# A helical minibinder against a DUF3558 domain-containing protein

The target is a DUF3558 domain-containing protein from Pseudonocardiaceae, and the binder is a miniprotein of 63 residues.

Target sequence: MLTAACSGPTAGPTAEPAPPPPPQAAPPSAPPDQPAALPPACPLLPKPEAEALAGTPLVDGVESNPASPQCLYAGPTSGPVAQVEVFVGDGAKKFLDIDREHAHEFTEVPGIGEEAHAEDNAIFARVGRTWFAVRLVRLNDPARNAPALVTAATAVAGRL

Starting binder: QYFIFSDEQKEELMENMLKELRKIVKTADKKQIKRLKRQLRYLGRRFGDKQDEFEKEVDKILQ

This is the structural model for those sequences.
């Protein structure tokens, strides 16, 4: 709501002999001062793109944890096992570090943000100071999933 | 806040996931079993208070 053109309330001092200062424009509301605020995760990979990644229908995404946003797209309760997650912020970097500590194998992926690291079922990448991850769980052969992960992570990076 | 399923949805989801897992395990080699263990740990959070039960059932199937 932009009532930023506050021509507004004159503080009227009617009881005191000292003249009020001239009405100063209230400064417009400062722009949102949340340069460190992270965007919601679900819009970074919309449902149709999450479904393309999973190769199967998904239910609507669920947004959580606005301080380090996460989006979860789950397969229907009676369909093929599928889960697509998008992580935004330092939590994504933490997941990368944990997987490296567990000796997961990574390949560097050019062209996604400033750096991107792929493992069988996830890509972790950085755009500026923001880390993100796209993770896919399916019970199928992971080699089929690698190009789809690149496509999804490229799209997320482009929206950051 | 995690995605919250109703109790009925959690039961149906767990049964469905374990059913698919039992089919795949019948023909899975050691490499595929190791991959499945890795991937299935990402699913447990969807079960909330039933996460321990899900992980127990997965362990039984993947032994």
């Amino acid at each position: 709501m932009l009532t930023a053109a506050c021509s507004g309330p004159t503080a009227g001092p009617t009881a005191e002999p000292a003249p009020p200062p001239p009405p100063q424009a209230a400064p417009p509301s400062a722009p949102p001062d949340q340069p460190a605020a992270l965007p919601p995760a679900c819009p970074l990979l919309p449902k149709p793109e999450a479904e393309a990644l999973a190769g199967t229908p998904l239910v609507d995404g669920v947004e959580s944890n606005p301080a380090s946003p996460q989006c979860l797209y789950a397969g229907p309760t009676s369909g093929p096992v599928a889960q697509v997650e998008v992580f935004v912020g330092d939590g994504a970097k933490k997941f990368l570090d944990i997987d490296r500590e567990h000796a997961h194998e990574f390949t560097e992926v050019p062209g996604i943000g400033e750096e991107a690291h792929a493992e069988d079922n996830a890509i972790f990448a950085r755009v500026g100071r923001t880390w993100f991850a796209v993770r896919l769980v399916r019970l199928n052969d992971p080699a089929r999933n690698a190009p789809a992960l690149v496509t999804a992570a490229t799209a997320v990076a482009g929206r950051l | 806040q995690y995605f919250i399923f109703s109790d009925e949805q959690k039961e149906e989801l767990m049964e469905n996931m374990l059913k698919e897992l039992r089919k795949i395990v019948k023909t899975a080699d050691k490499k595929q079993i190791k991959r499945l263990k890795r991937q299935l740990r990402y699913l447990g959070r969807r079960f909330g208070d039933k996460q321990d039960e899900f992980e127990k059932e997965v362990d039984k199937i993947l032994q």

The binder rests on the target through two helices. On the first, Glu12, Leu13, Asn16, Met17 and Glu20 follow the target loop from Thr77 to Val81, with Asn16 and Glu20 hydrogen-bonding to its backbone. On the second, Tyr42 and Leu43 cover target Val137 in a β-strand. Ile24, Leu36 and Leu40 converge on target Leu139, while Phe3, in the N-terminal loop, lies against target Val62 and Leu72.

All structures here are computational predictions, and all outcomes are calculated from their interfaces rather than measured. Each candidate is compared with the parent sequence, the best design up to that point. Residues belong to the binder unless assigned to the target.

## Glu20Arg, Leu40Phe and Arg46Asp

With Glu20Arg, Leu40Phe and Arg46Asp, the predicted complex appears less stable than that of the parent sequence. Arg20 still touches target Val81 but gives up glutamate's backbone hydrogen bond there and its contact with target Leu139. Phe40 stays on target Leu139, and Asp46 keeps a hydrogen bond to target Gln83 while leaving Leu72. The lost backbone bond is a plausible cause, though not an isolated one.

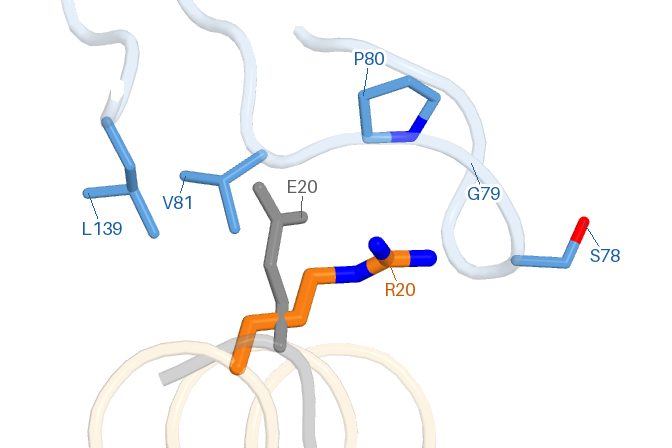
Glu20Arg beside target Ser78 to Val81 and Leu139, with the old side chain gray, the new one orange and target residues blue. Each close-up shows one of several predicted models, with close polar atoms joined by dashes; a bond that most other predictions lack is treated as absent in the text.

## Glu20Phe and Ile24Phe

In the Glu20Phe, Ile24Phe candidate, modelled recognition of the target is poorer. Phe20 reaches target Leu139, but its ring cannot replace the carboxylate's hydrogen bond to target Val81. One helical turn along, Phe24 loses the hold that isoleucine has on target Leu139. Added nonpolar bulk does not seem to repay these losses.

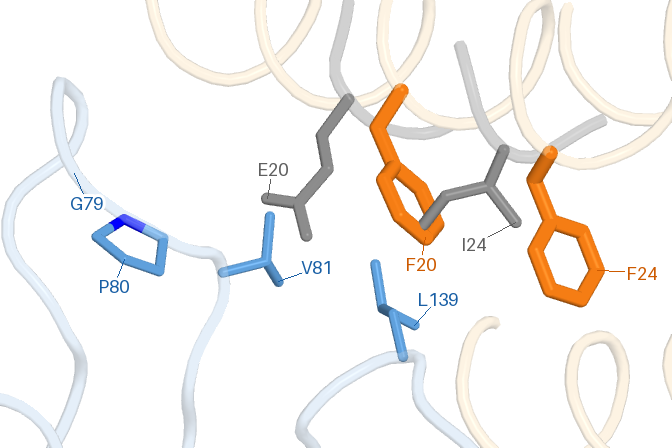
Glu20Phe and Ile24Phe with target Gly79, Pro80, Val81 and Leu139.

## Gln1Ala and Phe3Leu

With Gln1Ala and Phe3Leu, predicted binding holds roughly steady, and the parent sequence is retained. Gln1 only grazes target Ser64, so alanine has little to lose. Leu3 keeps target Leu72 but leaves Val62, suggesting that this nonpolar patch does not require an aromatic ring.

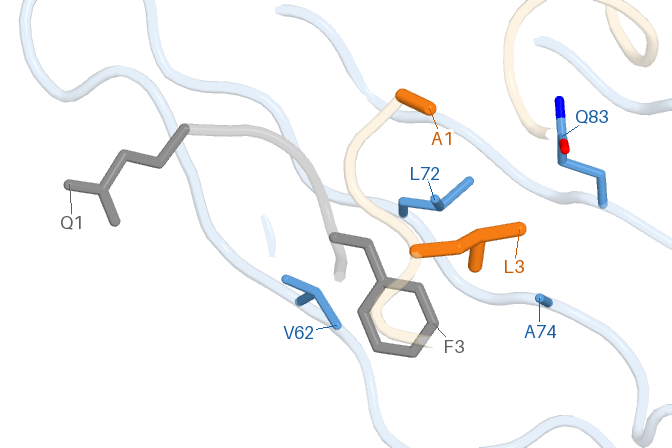
Phe3Leu and Gln1Ala with target Val62, Leu72, Ala74 and Gln83.

## Phe3Leu, Glu20Asp and Leu40His

The Phe3Leu, Glu20Asp, Leu40His candidate is predicted to bind far less tightly than the parent sequence. Aspartate keeps the charge of Glu20 but is one methylene shorter, and the hydrogen bond to target Val81 disappears. The more polar His40 leaves target Leu139, and Leu3 finds no lasting partner. Asn16 also loses its bond to target Gly79, so the disturbance extends along the loop.

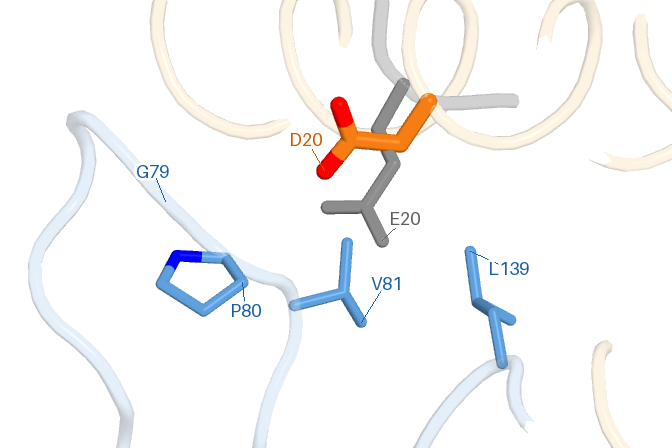
Glu20Asp with target Gly79, Pro80, Val81 and Leu139.

## Gln9His and Glu20Asp

For the binder carrying Gln9His and Glu20Asp, computed association is strongly disfavored relative to the parent sequence. Position 9 merely brushes target Thr77 with either side chain. Asp20 again misses the backbone of target Val81, and Glu12 loses its hydrogen bond to target Thr77. Both aspartate candidates suggest that reach matters at position 20 and that charge alone is insufficient.

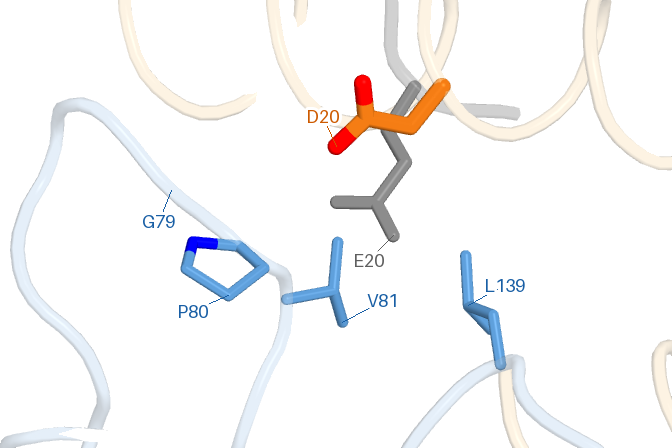
Glu20Asp beside target Gly79, Pro80, Val81 and Leu139.

## Gln1Met, Gln9Ile and Arg41Leu

Gln1Met, Gln9Ile and Arg41Leu leave predicted binding about level and are not kept. The original residues only skim target Ser64, Thr77 and His104, respectively, and none of the replacements gains a firm contact. Hydrophobic side chains probably offer little at the rim, where they have little to bury against.

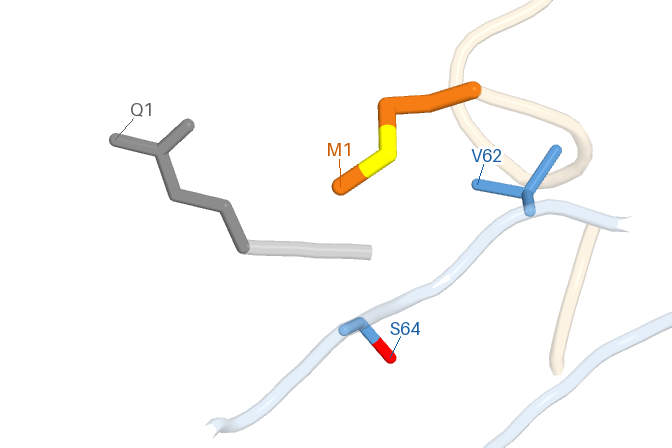
Gln1Met near target Val62 and Ser64, with the old binder superimposed on the new pose.

## Phe3Leu, Glu20Phe and Arg35Met

With Phe3Leu, Glu20Phe and Arg35Met, the modelled complex appears far less stable. In the parent sequence, Phe3 meets target Val62 and Leu72, Glu20 bonds to target Val81, and Arg35 lies on target Pro142. The candidate cannot be placed reliably, so its contacts are unknown, although the result fits the other replacements of Glu20.

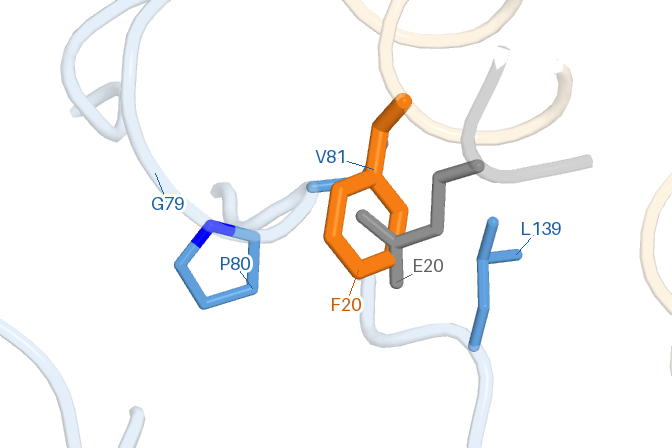
Glu20Phe with target Gly79, Pro80, Val81 and Leu139.

## Asn16Tyr, Tyr42Phe and Leu43Asp

In the Asn16Tyr, Tyr42Phe, Leu43Asp candidate, predicted recognition is much poorer. No dependable binding geometry emerges, leaving only the old contacts as clues. Tyr16 removes the amide that bonds to target Thr77 and Gly79, and Asp43 puts a charge where leucine covers target Val137. Either could be costly, and the loss of the Tyr42 hydroxyl cannot be judged separately.

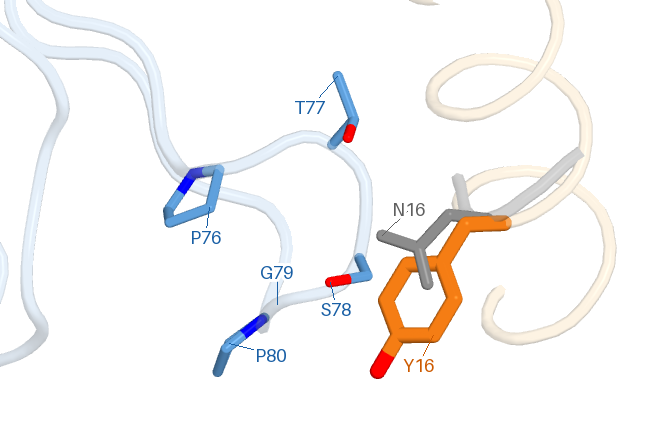
Asn16Tyr superimposed on the earlier design's pose, with target Pro76 to Pro80.

## Met17Glu, Arg35Gln and Arg38Gln

With Met17Glu, Arg35Gln and Arg38Gln, computed binding deteriorates sharply. The original side chains rest on target Val81, Pro142 and His104, respectively, and the new arrangement is too uncertain to read. A carboxylate beside valine may be unfavorable, as may the removal of positive charge near target Asp120 and Asp141.

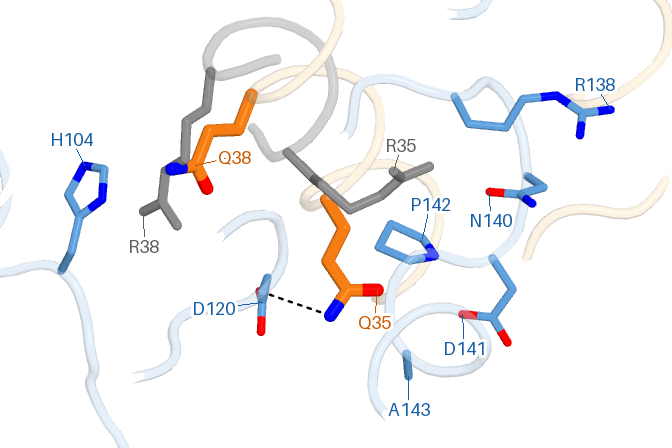
Arg35Gln and Arg38Gln with target His104, Asp120, Arg138 and Asn140 to Ala143.

## Phe5Leu and Leu21Tyr

The Phe5Leu, Leu21Tyr candidate is predicted to bind more tightly and becomes the parent sequence. Leu5 loses a faint contact with target Ala74, and Tyr21, like leucine, only grazes target Leu139, so these contacts do not explain the gain. It may be indirect: Gln39 acquires a hydrogen bond to target Asn121, and Tyr42 trades its bond to target Gln83 for one to Glu85.

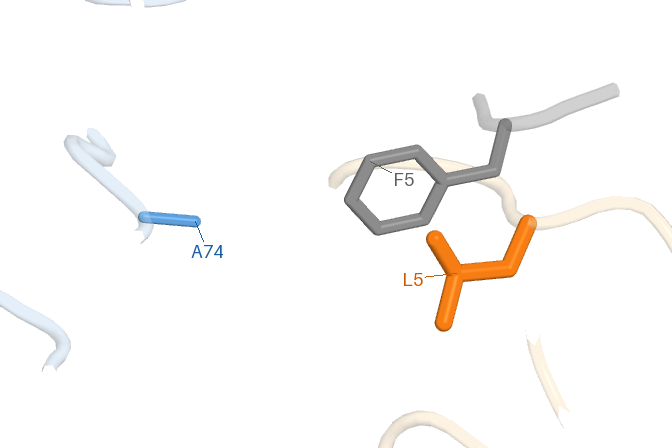
Phe5Leu beside target Ala74.

## Leu36Tyr and Tyr42Ile

For the binder carrying Leu36Tyr and Tyr42Ile, modelled association is favored, and both mutations are carried forward. Tyr36 retains target Leu139 and extends to Asn140. Ile42 gives up target Glu85 but still covers Arg135 and Val137, suggesting that packing is its more important role. Between them on the second helix, Gln39 moves from target Asn121 to bond with the backbone of Arg138 and Asn140. Neither mutation can be credited alone.

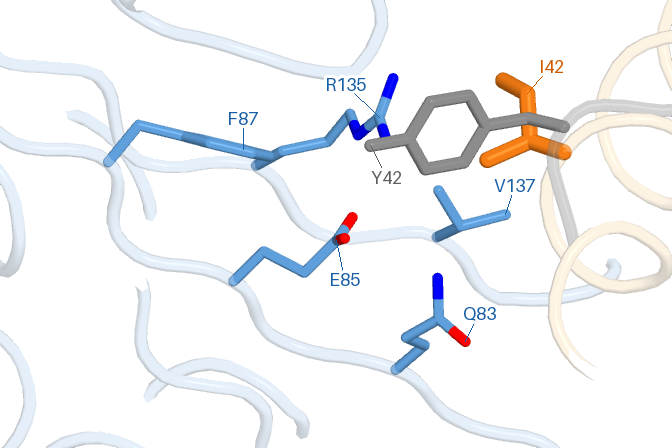
Tyr42Ile with target Gln83, Glu85, Phe87, Arg135 and Val137.

## Glu20Tyr, Ile24Asp and Arg38Asn

Glu20Tyr, Ile24Asp and Arg38Asn send predicted binding far below that of the parent sequence. Tyr20 lies against target Gly79 and Val81 without the backbone hydrogen bond. Asp24 scarcely reaches the nonpolar target Leu139, and Asn38 loses the salt bridge that arginine now makes with target Asp120. All three losses may contribute.

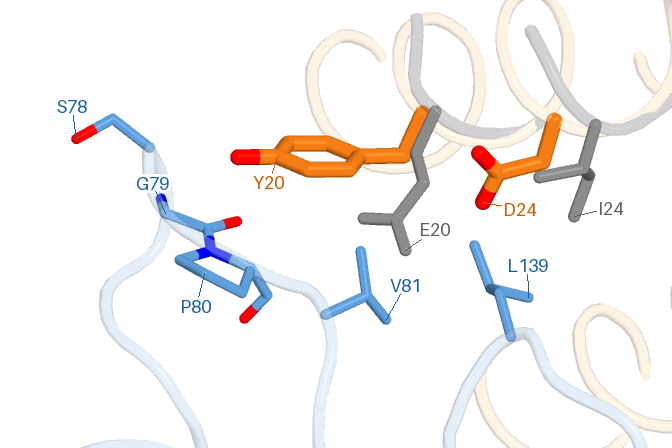
Glu20Tyr and Ile24Asp with target Ser78 to Val81 and Leu139.

## Tyr2Pro, Gln32Arg and Arg35Phe

With Tyr2Pro, Gln32Arg and Arg35Phe, the predicted complex appears more stable, making this the new parent sequence. Gln32 has no regular partner, whereas Arg32 touches target Pro142 and takes over the salt bridge to target Asp141 from Arg35. Phe35 lies against target Asp120 and Pro142; aromatic rings often pair well with proline. This division of charge pairing and packing may outweigh the contacts with target Leu72 and Glu85 that leave with Tyr2.

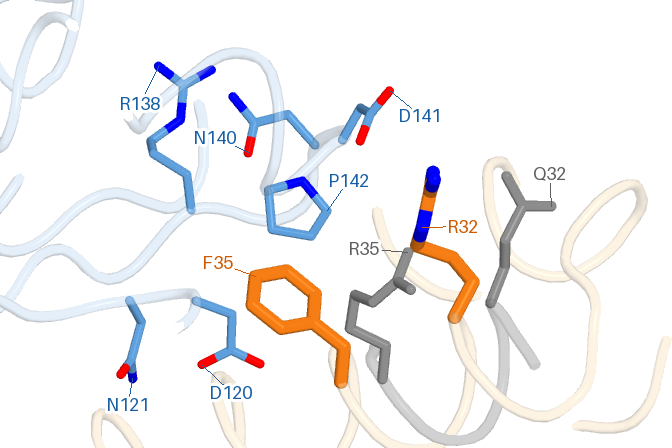
Arg35Phe and Gln32Arg with target Asp120, Asn121, Arg138 and Asn140 to Pro142.

## Asn16Glu and Leu40Tyr

In the Asn16Glu, Leu40Tyr candidate, computed recognition is much poorer. Asn16 bonds to the backbone of target Thr77 and Gly79, but the longer glutamate, which cannot donate a side-chain hydrogen bond, makes no lasting contact. Tyr40 remains on target Leu139. The contacts point to position 16, although a cost from the bulkier Tyr40 is not excluded.

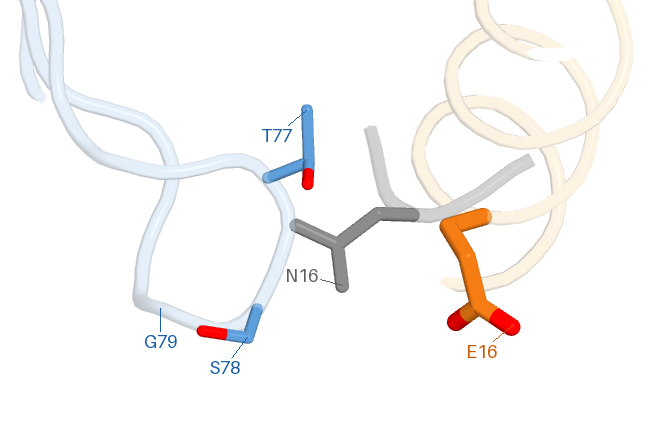
Asn16Glu with target Thr77, Ser78 and Gly79.

## Phe3Val and Asn16Val

With Phe3Val and Asn16Val, predicted binding holds about steady, and the parent sequence stays. Val3 touches target Val62 and Leu72, where Phe3 now meets only the former. Val16 loses both backbone hydrogen bonds but stays against target Ser78. Either those bonds are dispensable when a small neutral residue maintains contact, or Val3 compensates.

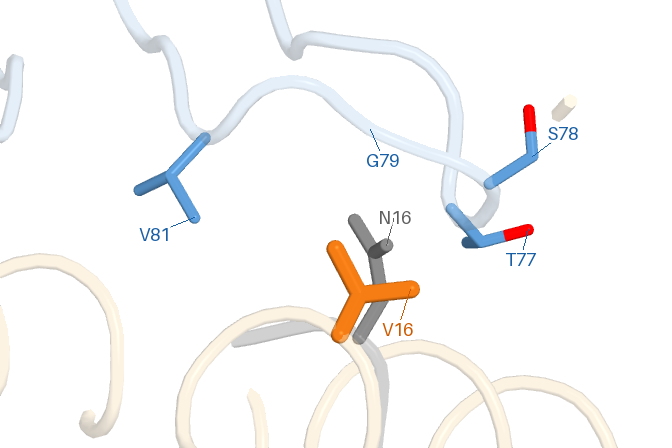
Asn16Val with target Thr77, Ser78, Gly79 and Val81.

## Phe35Lys and Arg45Trp

The Phe35Lys, Arg45Trp candidate is expected to bind far less tightly. The local contacts do not explain this: Lys35 forms a salt bridge with target Asp120, and Trp45 reaches target Leu72 while removing a like charge near Arg135. Elsewhere, however, Asn16, Glu20 and Arg32 lose packing against target Thr77, Leu139 and Pro142, respectively, which hints at a poorer overall fit.

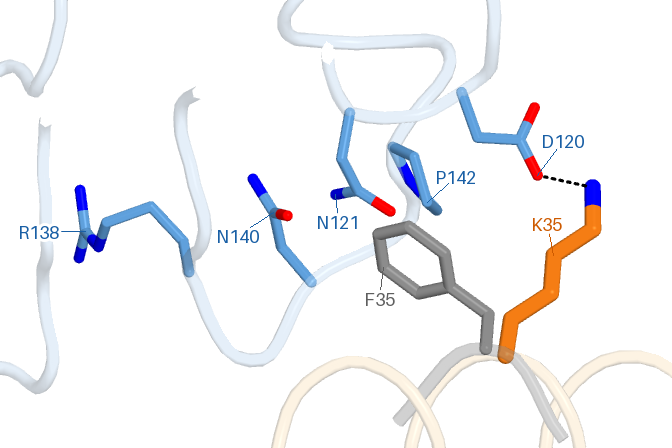
Phe35Lys with target Asp120, Asn121, Arg138, Asn140 and Pro142.

## Met17Ala and Ile24Val

For the binder carrying Met17Ala and Ile24Val, predicted association is favored, and both mutations join the parent sequence. The smaller side chains on the first helix retain only light contact, Ala17 with target Val81 and both with Leu139. On the second helix, Phe35 gains target Asn121 and Gln39 gains target Val137 and a bond to the Arg138 backbone, while Leu43 loosens and Arg38 loses its bridge to target Asp120. Trimming may let the helices settle differently.

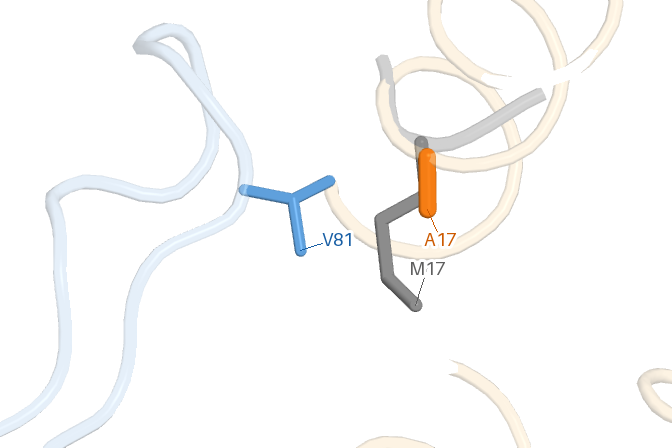
Met17Ala beside target Val81.

## Glu8Ala, Arg46Gln and Phe47Leu

Glu8Ala, Arg46Gln and Phe47Leu leave computed binding essentially flat and are not adopted. Positions 8 and 47 have no consistent contact before or after. Position 46 exchanges packing against target Leu72 for a hydrogen bond to target Gln83, apparently an even trade.

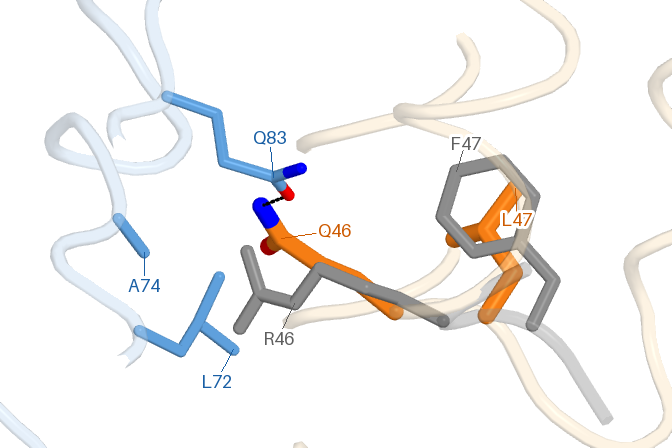
Arg46Gln and Phe47Leu with target Leu72, Ala74 and Gln83.

## Leu13Met and Leu43Asp

With Leu13Met and Leu43Asp, the modelled complex appears far less stable. Met13 stays on target Thr77, but neighboring Glu12 loses its hold there. Asp43 makes more contact than leucine, with a backbone hydrogen bond to target Gln83 and packing against Val137. Stripping water from a carboxylate beside valine probably costs more than this returns, consistent with the earlier Asp43 candidate.

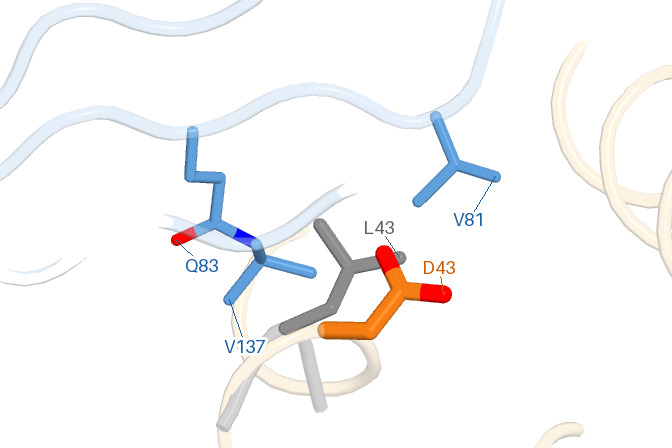
Leu43Asp with target Val81, Gln83 and Val137.

## The resulting design

The best design is the Met17Ala, Ile24Val candidate, which also inherits Tyr2Pro, Phe5Leu, Leu21Tyr, Gln32Arg, Arg35Phe, Leu36Tyr and Tyr42Ile. Its predicted binding is far better than that of the starting design, and its interface is modelled with confidence.

Final binder: QPFILSDEQKEELMENALKEYRKVVKTADKKRIKFYKRQLRILGRRFGDKQDEFEKEVDKILQ

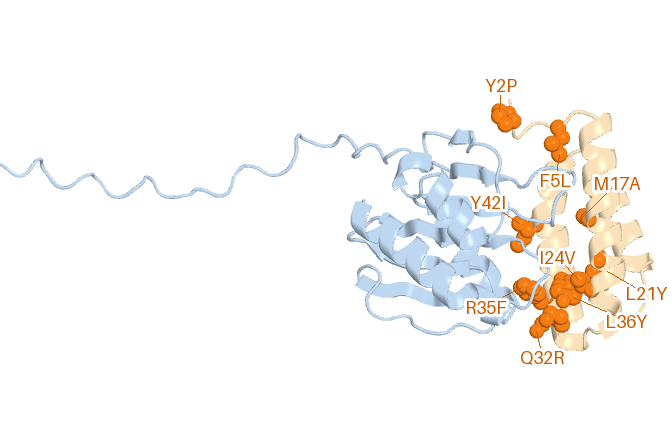
The whole final complex, with the target pale blue, the binder pale orange and side chains that differ from the start as orange spheres.

## What the target asks of a binder

The predictions favor a first helix that follows the target loop from Thr77 to Val81. The clearest preference is for glutamate at position 20, long enough to bond with the backbone of target Val81; every candidate replacing it fares worse, though each carries other mutations. Glu12 and Leu13 hold target Thr77, position 16 suits a compact neutral residue, and small nonpolar side chains are favored together at 17 and 24.

On the second helix, the models favor Tyr36 and Leu40 around target Leu139, isoleucine at 42 over target Arg135 and Val137, and the Gln39 amide bonding to target Asn121 and the Arg138 backbone. They also favor a cation at 32 for target Asp141, combined with an aromatic ring at 35 on target Pro142.

Position 3 accepts several nonpolar residues, and extra hydrophobicity at positions 1, 9 and 41 brings no predicted benefit. The models argue against acidic residues at 16, 17, 24 and 43, and against assuming that a larger side chain or an additional salt bridge improves the interface as a whole.